# Side-chain substitutions in a minibinder for an NADPH-dependent oxidoreductase

A phenylalanine on a loop, set among helices bearing both hydrophobic and charged side chains, marks the site considered here. The target is an NADPH-dependent oxidoreductase from Bacteroidota, and the binder is a helical protein of 92 residues.

Target sequence: MNALETIRNHRSIRKYKNEAVSKEVLDNILEAAFRTSTTGNMQVYSIIVTQDKEKREALHKLHFGQDMVLEAPLLLTFNADFNRFNKWCEQRKAEPGYDNFLSFFTASIDALLAAQNAAIAAEAQGLGVCYLGTTTYQAGKLVDFFKLPKGVVPVTTLVIGYPNETPNLVDRLPARGIVHYEEYQDYSEADIDQVYAEKEALQETKDLLKENNLETLAQIFTQNRYPKQMNVDFSKLFLEVIKNQGFMNQ

Starting binder sequence: SEEEALEALVERLDQLLMELVAAGREIEDEATRKAMQRLVRKAFRMVAELRGHRGDELEKRKQAVYAYIRNIIFRFVPGNEEARRMFDEITQ

Computed backbone of the complex, before any changes:
Amino acid sequence: MNALETIRNHRSIRKYKNEAVSKEVLDNILEAAFRTSTTGNMQVYSIIVTQDKEKREALHKLHFGQDMVLEAPLLLTFNADFNRFNKWCEQRKAEPGYDNFLSFFTASIDALLAAQNAAIAAEAQGLGVCYLGTTTYQAGKLVDFFKLPKGVVPVTTLVIGYPNETPNLVDRLPARGIVHYEEYQDYSEADIDQVYAEKEALQETKDLLKENNLETLAQIFTQNRYPKQMNVDFSKLFLEVIKNQGFMNQ
Amino acid sequence: SEEEALEALVERLDQLLMELVAAGREIEDEATRKAMQRLVRKAFRMVAELRGHRGDELEKRKQAVYAYIRNIIFRFVPGNEEARRMFDEITQ
Repeated sequence: MNALETIRNHRSIRKYKNEAVSKEVLDNILEAAFRTSTTGNMQVYSIIVTQDKEKREALHKLHFGQDMVLEAPLLLTFNADFNRFNKWCEQRKAEPGYDNFLSFFTASIDALLAAQNAAIAAEAQGLGVCYLGTTTYQAGKLVDFFKLPKGVVPVTTLVIGYPNETPNLVDRLPARGIVHYEEYQDYSEADIDQVYAEKEALQETKDLLKENNLETLAQIFTQNRYPKQMNVDFSKLFLEVIKNQGFMNQ
Repeated sequence: SEEEALEALVERLDQLLMELVAAGREIEDEATRKAMQRLVRKAFRMVAELRGHRGDELEKRKQAVYAYIRNIIFRFVPGNEEARRMFDEITQ
């Protein structure tokens, strides 16, 4: 399948068939991940492949009971990872200095680029994927579960399998809400109105507002889905994981 | 220790929430099933963030979690005796 067609047809799949992912298909996904660009070719990421039923059941609970975690036969956990690179440096009589937040951020970029290559390769082979945003909420428990050493922090997870649903494409903001030429062009009130007009007009949006007795879609995001205090609390928890894994020497 | 007690509580609450995940699968009406799933997922987040708090603030948040989970049980699965038993054991 053409890569552009694969990317343009992306939709997250949350229901999966009871059909295993073959070793050949898995190897194609992993090889695609390995071809990602990385920071200075340091490849400061690692991937944990989970297929075992009992391990997937444990991850189902750790990922807040999301059924797709149990139904998908394949999970890939992507880590920001300086452990391997640091060990190589030390074995080669070099002194690595990669223990601060910038190091974590850099390694996270490498891991996410690898994850997105894996996702595209899975979809190009007719599989469905979904990212698990719960990975960062549960990073501390995932460190324990996977026995991750210092220098390793999980940053995202893909569930992968053969689709058992055909969801519609989800809306996206128009290009003028995301793309800027040459320099950032700040948004007028009219620009914001136009950028969000289609999303706010969806029947789904109107139903959400009525169901929650709220006036605007923005209030759904800030009061129901991602309230400030919950965001602050999870930010503190995740920073503690990053620190405990050795990435906050500032 | 207080940390060990909190971790044990979080584990028991997670087990109860997994029981609610399983119970929610049996709801035939799709809209009702999705509504319960959304509330259970929020409950998981509320339980997980308990670990970021101590003292009076932790106790206040524990009571909010208990009230939130109780509401899920009685609105969506009032006949689920296992969920009721697990909830009673946690909150006793």

All structures are predictions, and each effect comes from comparing computed interfaces rather than from measurement. Each mutant is made from the baseline, the best design so far, and all substitutions are in the binder.

1. V21H+H53N. Val21 in helix 1 rests against target Gly65, and His53, in a loop, hydrogen-bonds to target Asp233. Relative to the baseline, the predicted interaction is much weaker. The mutant cannot be placed reliably, perhaps because histidine crowds the target loop or asparagine fails to keep the hydrogen bond.

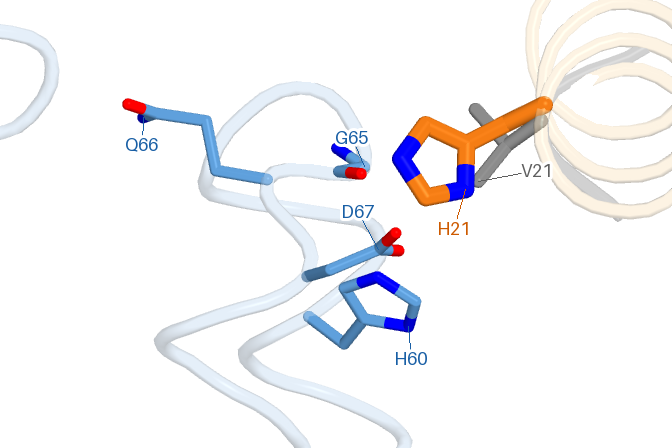
V21H overlaid on the baseline pose, with the old side chain gray, the new one orange, and target His60, Gly65, Gln66 and Asp67 blue. These views use one predicted model apiece and draw its polar contacts as dashes; the text goes by what most predictions agree on, which may be fewer bonds.

2. E7L+Q15Y. In helix 1, Glu7 forms a salt bridge with target Lys141, and Gln15 grazes target Lys61. The pair is expected to strongly disfavor complex formation. No dependable pose emerges; the lost charge or the bulky tyrosine could be responsible.

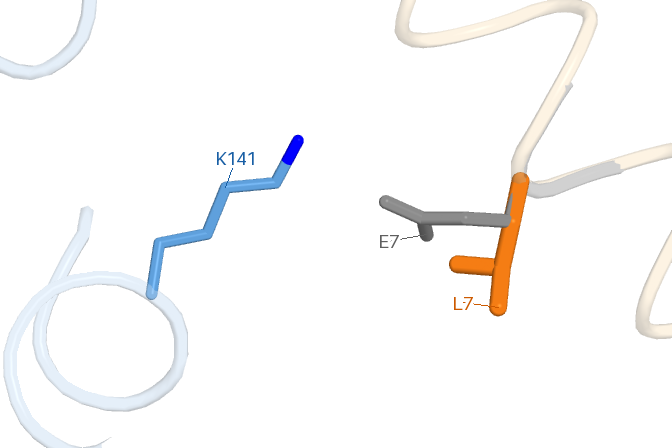
E7L overlaid on the baseline pose, beside target Lys141.

3. M18A+R25T. Further along helix 1, Met18 lies against target His60, Lys61 and Gly65, while Arg25 pairs with target Asp67. With these substitutions, the modelled complex forms far less readily. Its geometry is uncertain, but the shorter side chains probably give up both packing and a salt bridge.

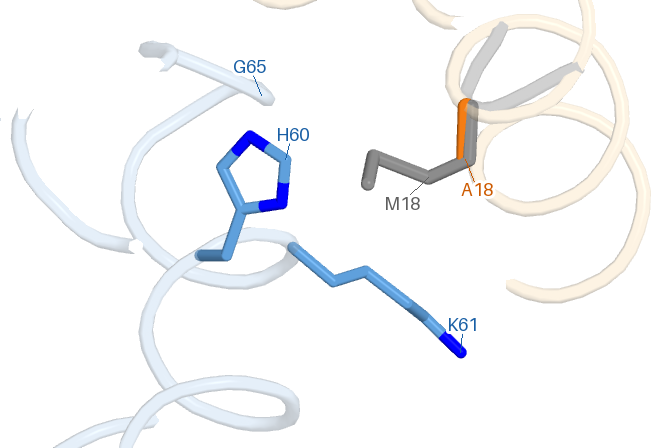
M18A overlaid on the baseline pose, with target His60, Lys61 and Gly65.

4. M18D+A48M. Met18 changes together with Ala48, which meets target Phe64 and Phe234 from helix 2. The computed verdict is a large loss. The binder finds no clear placement. Aspartate may be costly to bury, and methionine may overfill the space between the rings.

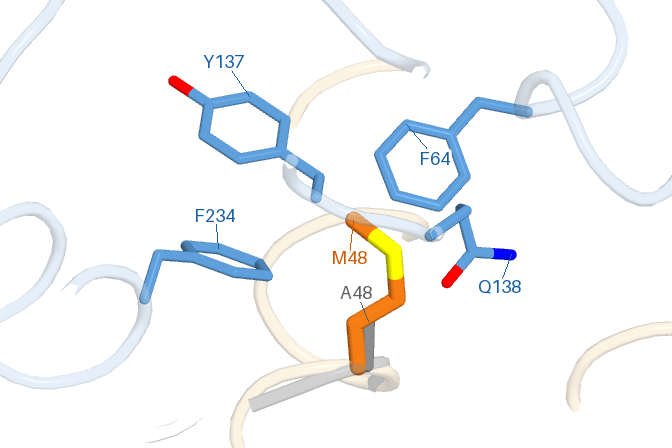
A48M overlaid on the baseline pose, with target Phe64, Tyr137, Gln138 and Phe234.

5. E4D+M18Q. Glu4 in helix 1 has no steady partner, whereas Met18 touches target His60, Lys61 and Gly65. Predicted binding is much weaker than the baseline's. The pose is unresolved; glutamine approaches methionine in size, so its polarity may be the difficulty.

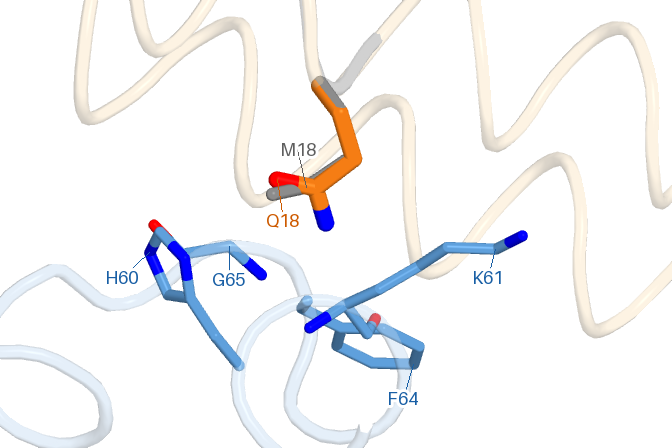
M18Q overlaid on the baseline pose, with target His60, Lys61, Phe64 and Gly65.

6. M18H+F44W. Phe44 in helix 2 covers target Phe64 and shares target Gly65 with Met18. These substitutions are predicted to greatly hinder complex formation. No trustworthy arrangement results, possibly because rigid histidine or larger tryptophan fits the target loop poorly.

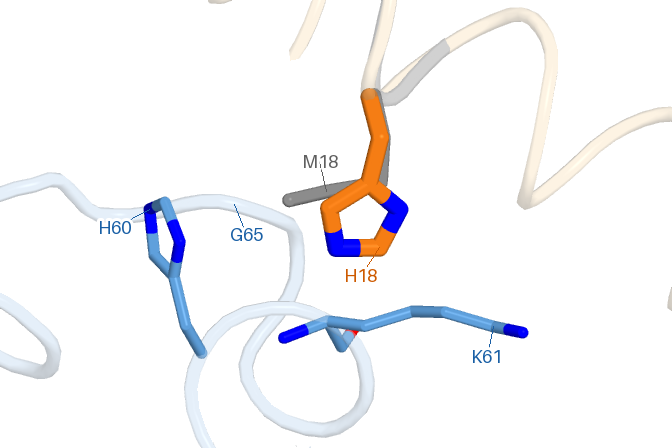
M18H overlaid on the baseline pose, with target His60, Lys61 and Gly65.

7. R25K+F44Y. Arg25 bridges to target Asp67, and Phe44 lies on target Phe64 and Gly65. The complex is expected to form much less readily. There are no reliable contacts to explain this, although lysine changes the salt-bridge geometry and tyrosine adds a hydroxyl that may resist burial.

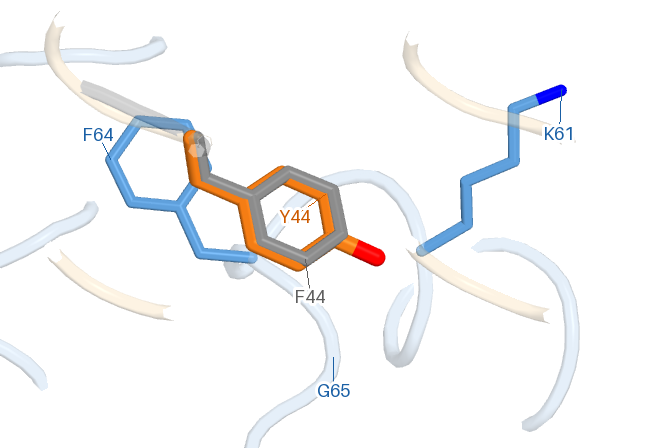
F44Y overlaid on the baseline pose, with target Lys61, Phe64 and Gly65.

8. E49I+R51V. In helix 2, Glu49 touches target Met230, Phe234 and the similarly charged Asp233, while Arg51 sits near the positive target Lys141. The computed verdict is a large gain, and this mutant becomes the baseline. Ile49 nestles against target Asp233, Phe234 and Leu237, and Val51 brushes that leucine. Relief of repulsion and better hydrophobic packing plausibly outweigh the loss of binder Glu7's salt bridge.

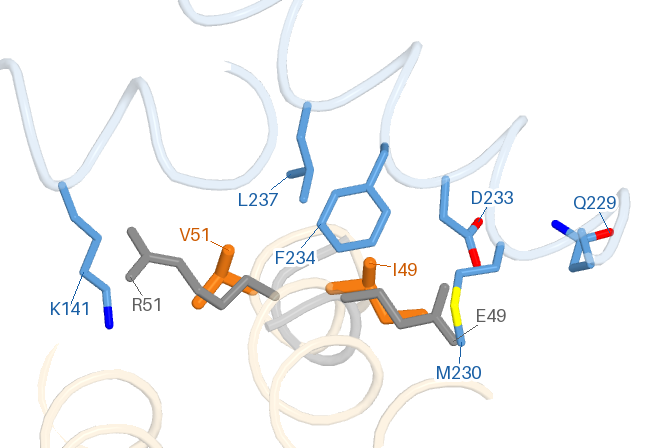
E49I+R51V with target Lys141, Met230, Asp233, Phe234 and Leu237.

9. R25H+A48Y. Arg25 pairs with target Asp67, and Ala48 abuts target Phe64 and Phe234. Relative to the new baseline, the modelled interaction is much weaker. His25 hydrogen-bonds to Asp67, while Tyr48 additionally reaches target Tyr137, Gln138 and Leu237, hydrogen-bonding to the Tyr137 backbone. These contacts apparently cannot offset the lost salt bridges, both Arg25's and one from binder Asp14 to target Lys141.

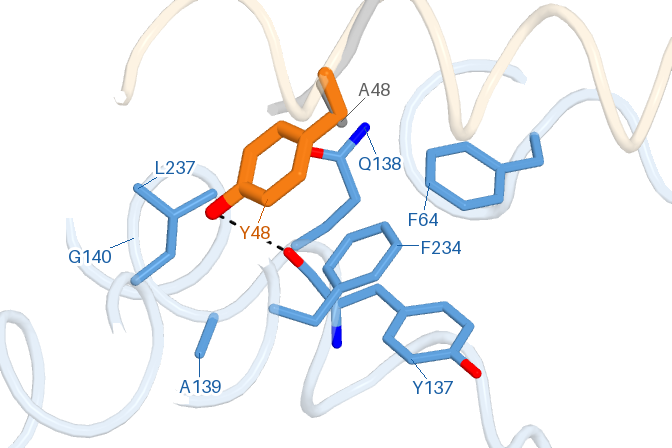
A48Y with target Phe64, Tyr137, Gln138, Phe234 and Leu237.

10. M18R+I49A. Met18 contacts target His60, Lys61 and Gly65, and Ile49 contacts target Asp233, Phe234 and Leu237. The pair is predicted to strongly disfavor association. The binder has no well-defined position; arginine may repel Lys61, and alanine probably leaves a gap.

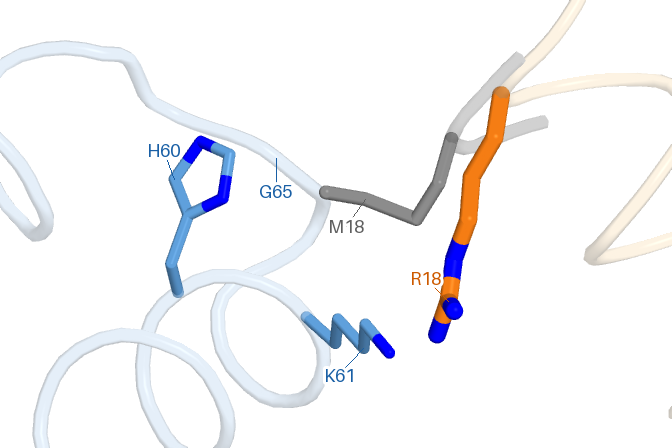
M18R with target His60, Lys61 and Gly65.

11. V10F+F44Y. Val10 in helix 1 skims target Lys141, and Phe44 leans on target Phe64. After substitution, the computed complex forms far less readily. Phe10 has no steady partner, while Tyr44 meets target Phe64 and Gly65. Binder Asp14 loses its salt bridge, and binder Met18 loses target His60 and Gly65, suggesting that helix 1 shifts.

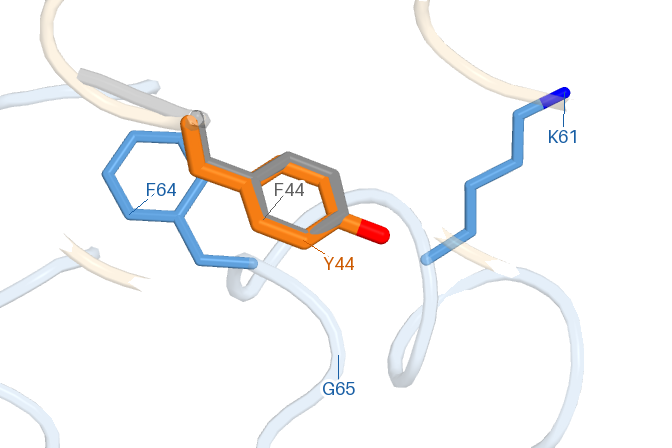
F44Y with target Lys61, Phe64 and Gly65.

12. R41F+R45M. In helix 2, Arg41 touches target Gln66. Arg45 lies among target Phe64, Tyr137, Met230 and Phe234 and hydrogen-bonds to the backbone of target Arg225. The predicted verdict is a gain, and both substitutions join the baseline. Phe41 keeps Gln66 and adds target Phe64 and Thr134, while Met45 retains the packing without the hydrogen bond. Uncharged side chains probably suit this largely nonpolar patch better.

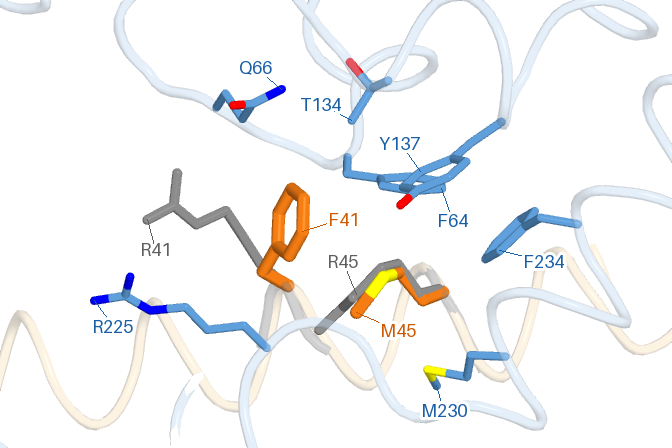
R41F+R45M with target Phe64, Gln66, Thr134, Tyr137, Arg225, Met230 and Phe234.

13. A35K+V51R. Ala35 in helix 2 makes no lasting contact, and Val51 just reaches target Leu237. The predicted interaction is about as strong as before, so the baseline stays. Lys35 finds no partner, and Arg51 lies against target Lys141 despite their like charges. Salt bridges from binder Glu7 to Lys141 and binder Arg38 to target Glu211 may compensate. This tolerance of arginine hints that E49I mattered more in mutant 8.

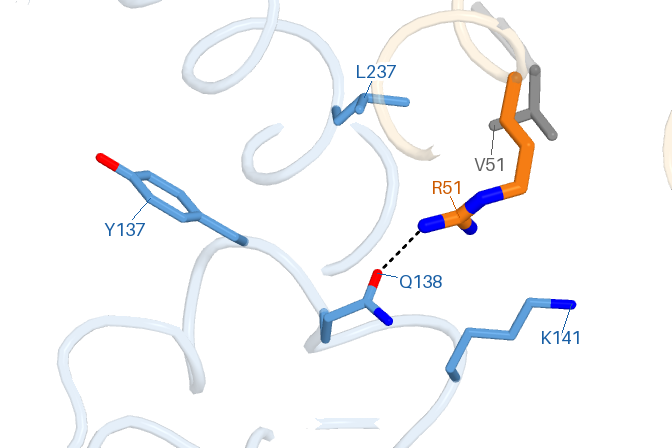
V51R with target Tyr137, Gln138, Lys141 and Leu237.

14. E11W+V21A. In helix 1, Glu11 forms a salt bridge with target Lys61, and Val21 lightly contacts target His60, Gly65 and Asp67. The pair is expected to disfavor complex formation and is not kept. Trp11 makes no steady contact, and Ala21 only grazes Gly65. A hydrogen bond from binder Gln15 to Lys61 and a bridge from binder Arg38 to target Glu211 appear, but seemingly cannot repay the losses.

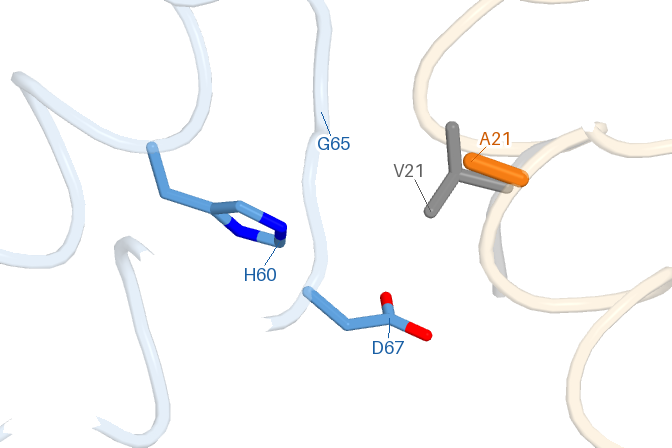
V21A with target His60, Gly65 and Asp67.

The best design is mutant 12, which carries R41F+R45M+E49I+R51V. Its interface is confidently modelled, and its predicted binding is far better than that of the starting binder.

Final sequence: SEEEALEALVERLDQLLMELVAAGREIEDEATRKAMQRLVFKAFMMVAILVGHRGDELEKRKQAVYAYIRNIIFRFVPGNEEARRMFDEITQ

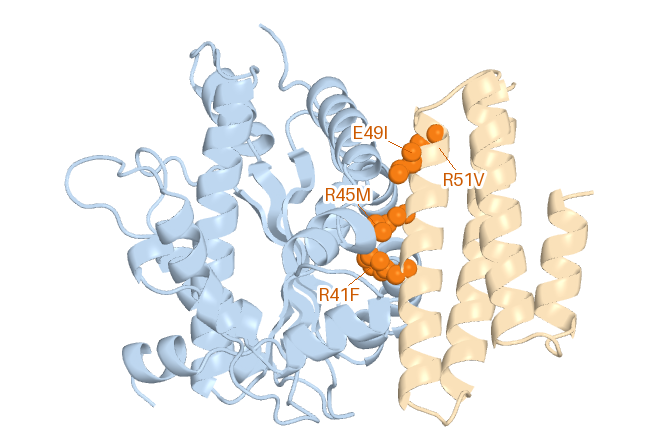
The final complex, with the target pale blue, the binder pale orange, and side chains that differ from the start as orange spheres.

The predictions favor a hydrophobic face on binder helix 2, spread over target Phe64, Tyr137, Met230 and Phe234. It has phenylalanines at 41 and 44, flexible methionine at 45, small alanine at 48 and branched isoleucine at 49. On helix 1, they favor methionine at 18, against target His60, Lys61 and Gly65. Complementary charges surround this core: binder Glu11, Asp14, Arg25 and Arg61 pair with target Lys61, Lys141, Asp67 and Asp233, respectively.

They disfavor replacing binder Met18, enlarging positions 44 or 48, giving up Glu11 or Arg25, and placing an acid at 49 beside target Asp233. Because every mutant carries a pair of substitutions, these preferences at single positions remain inferences.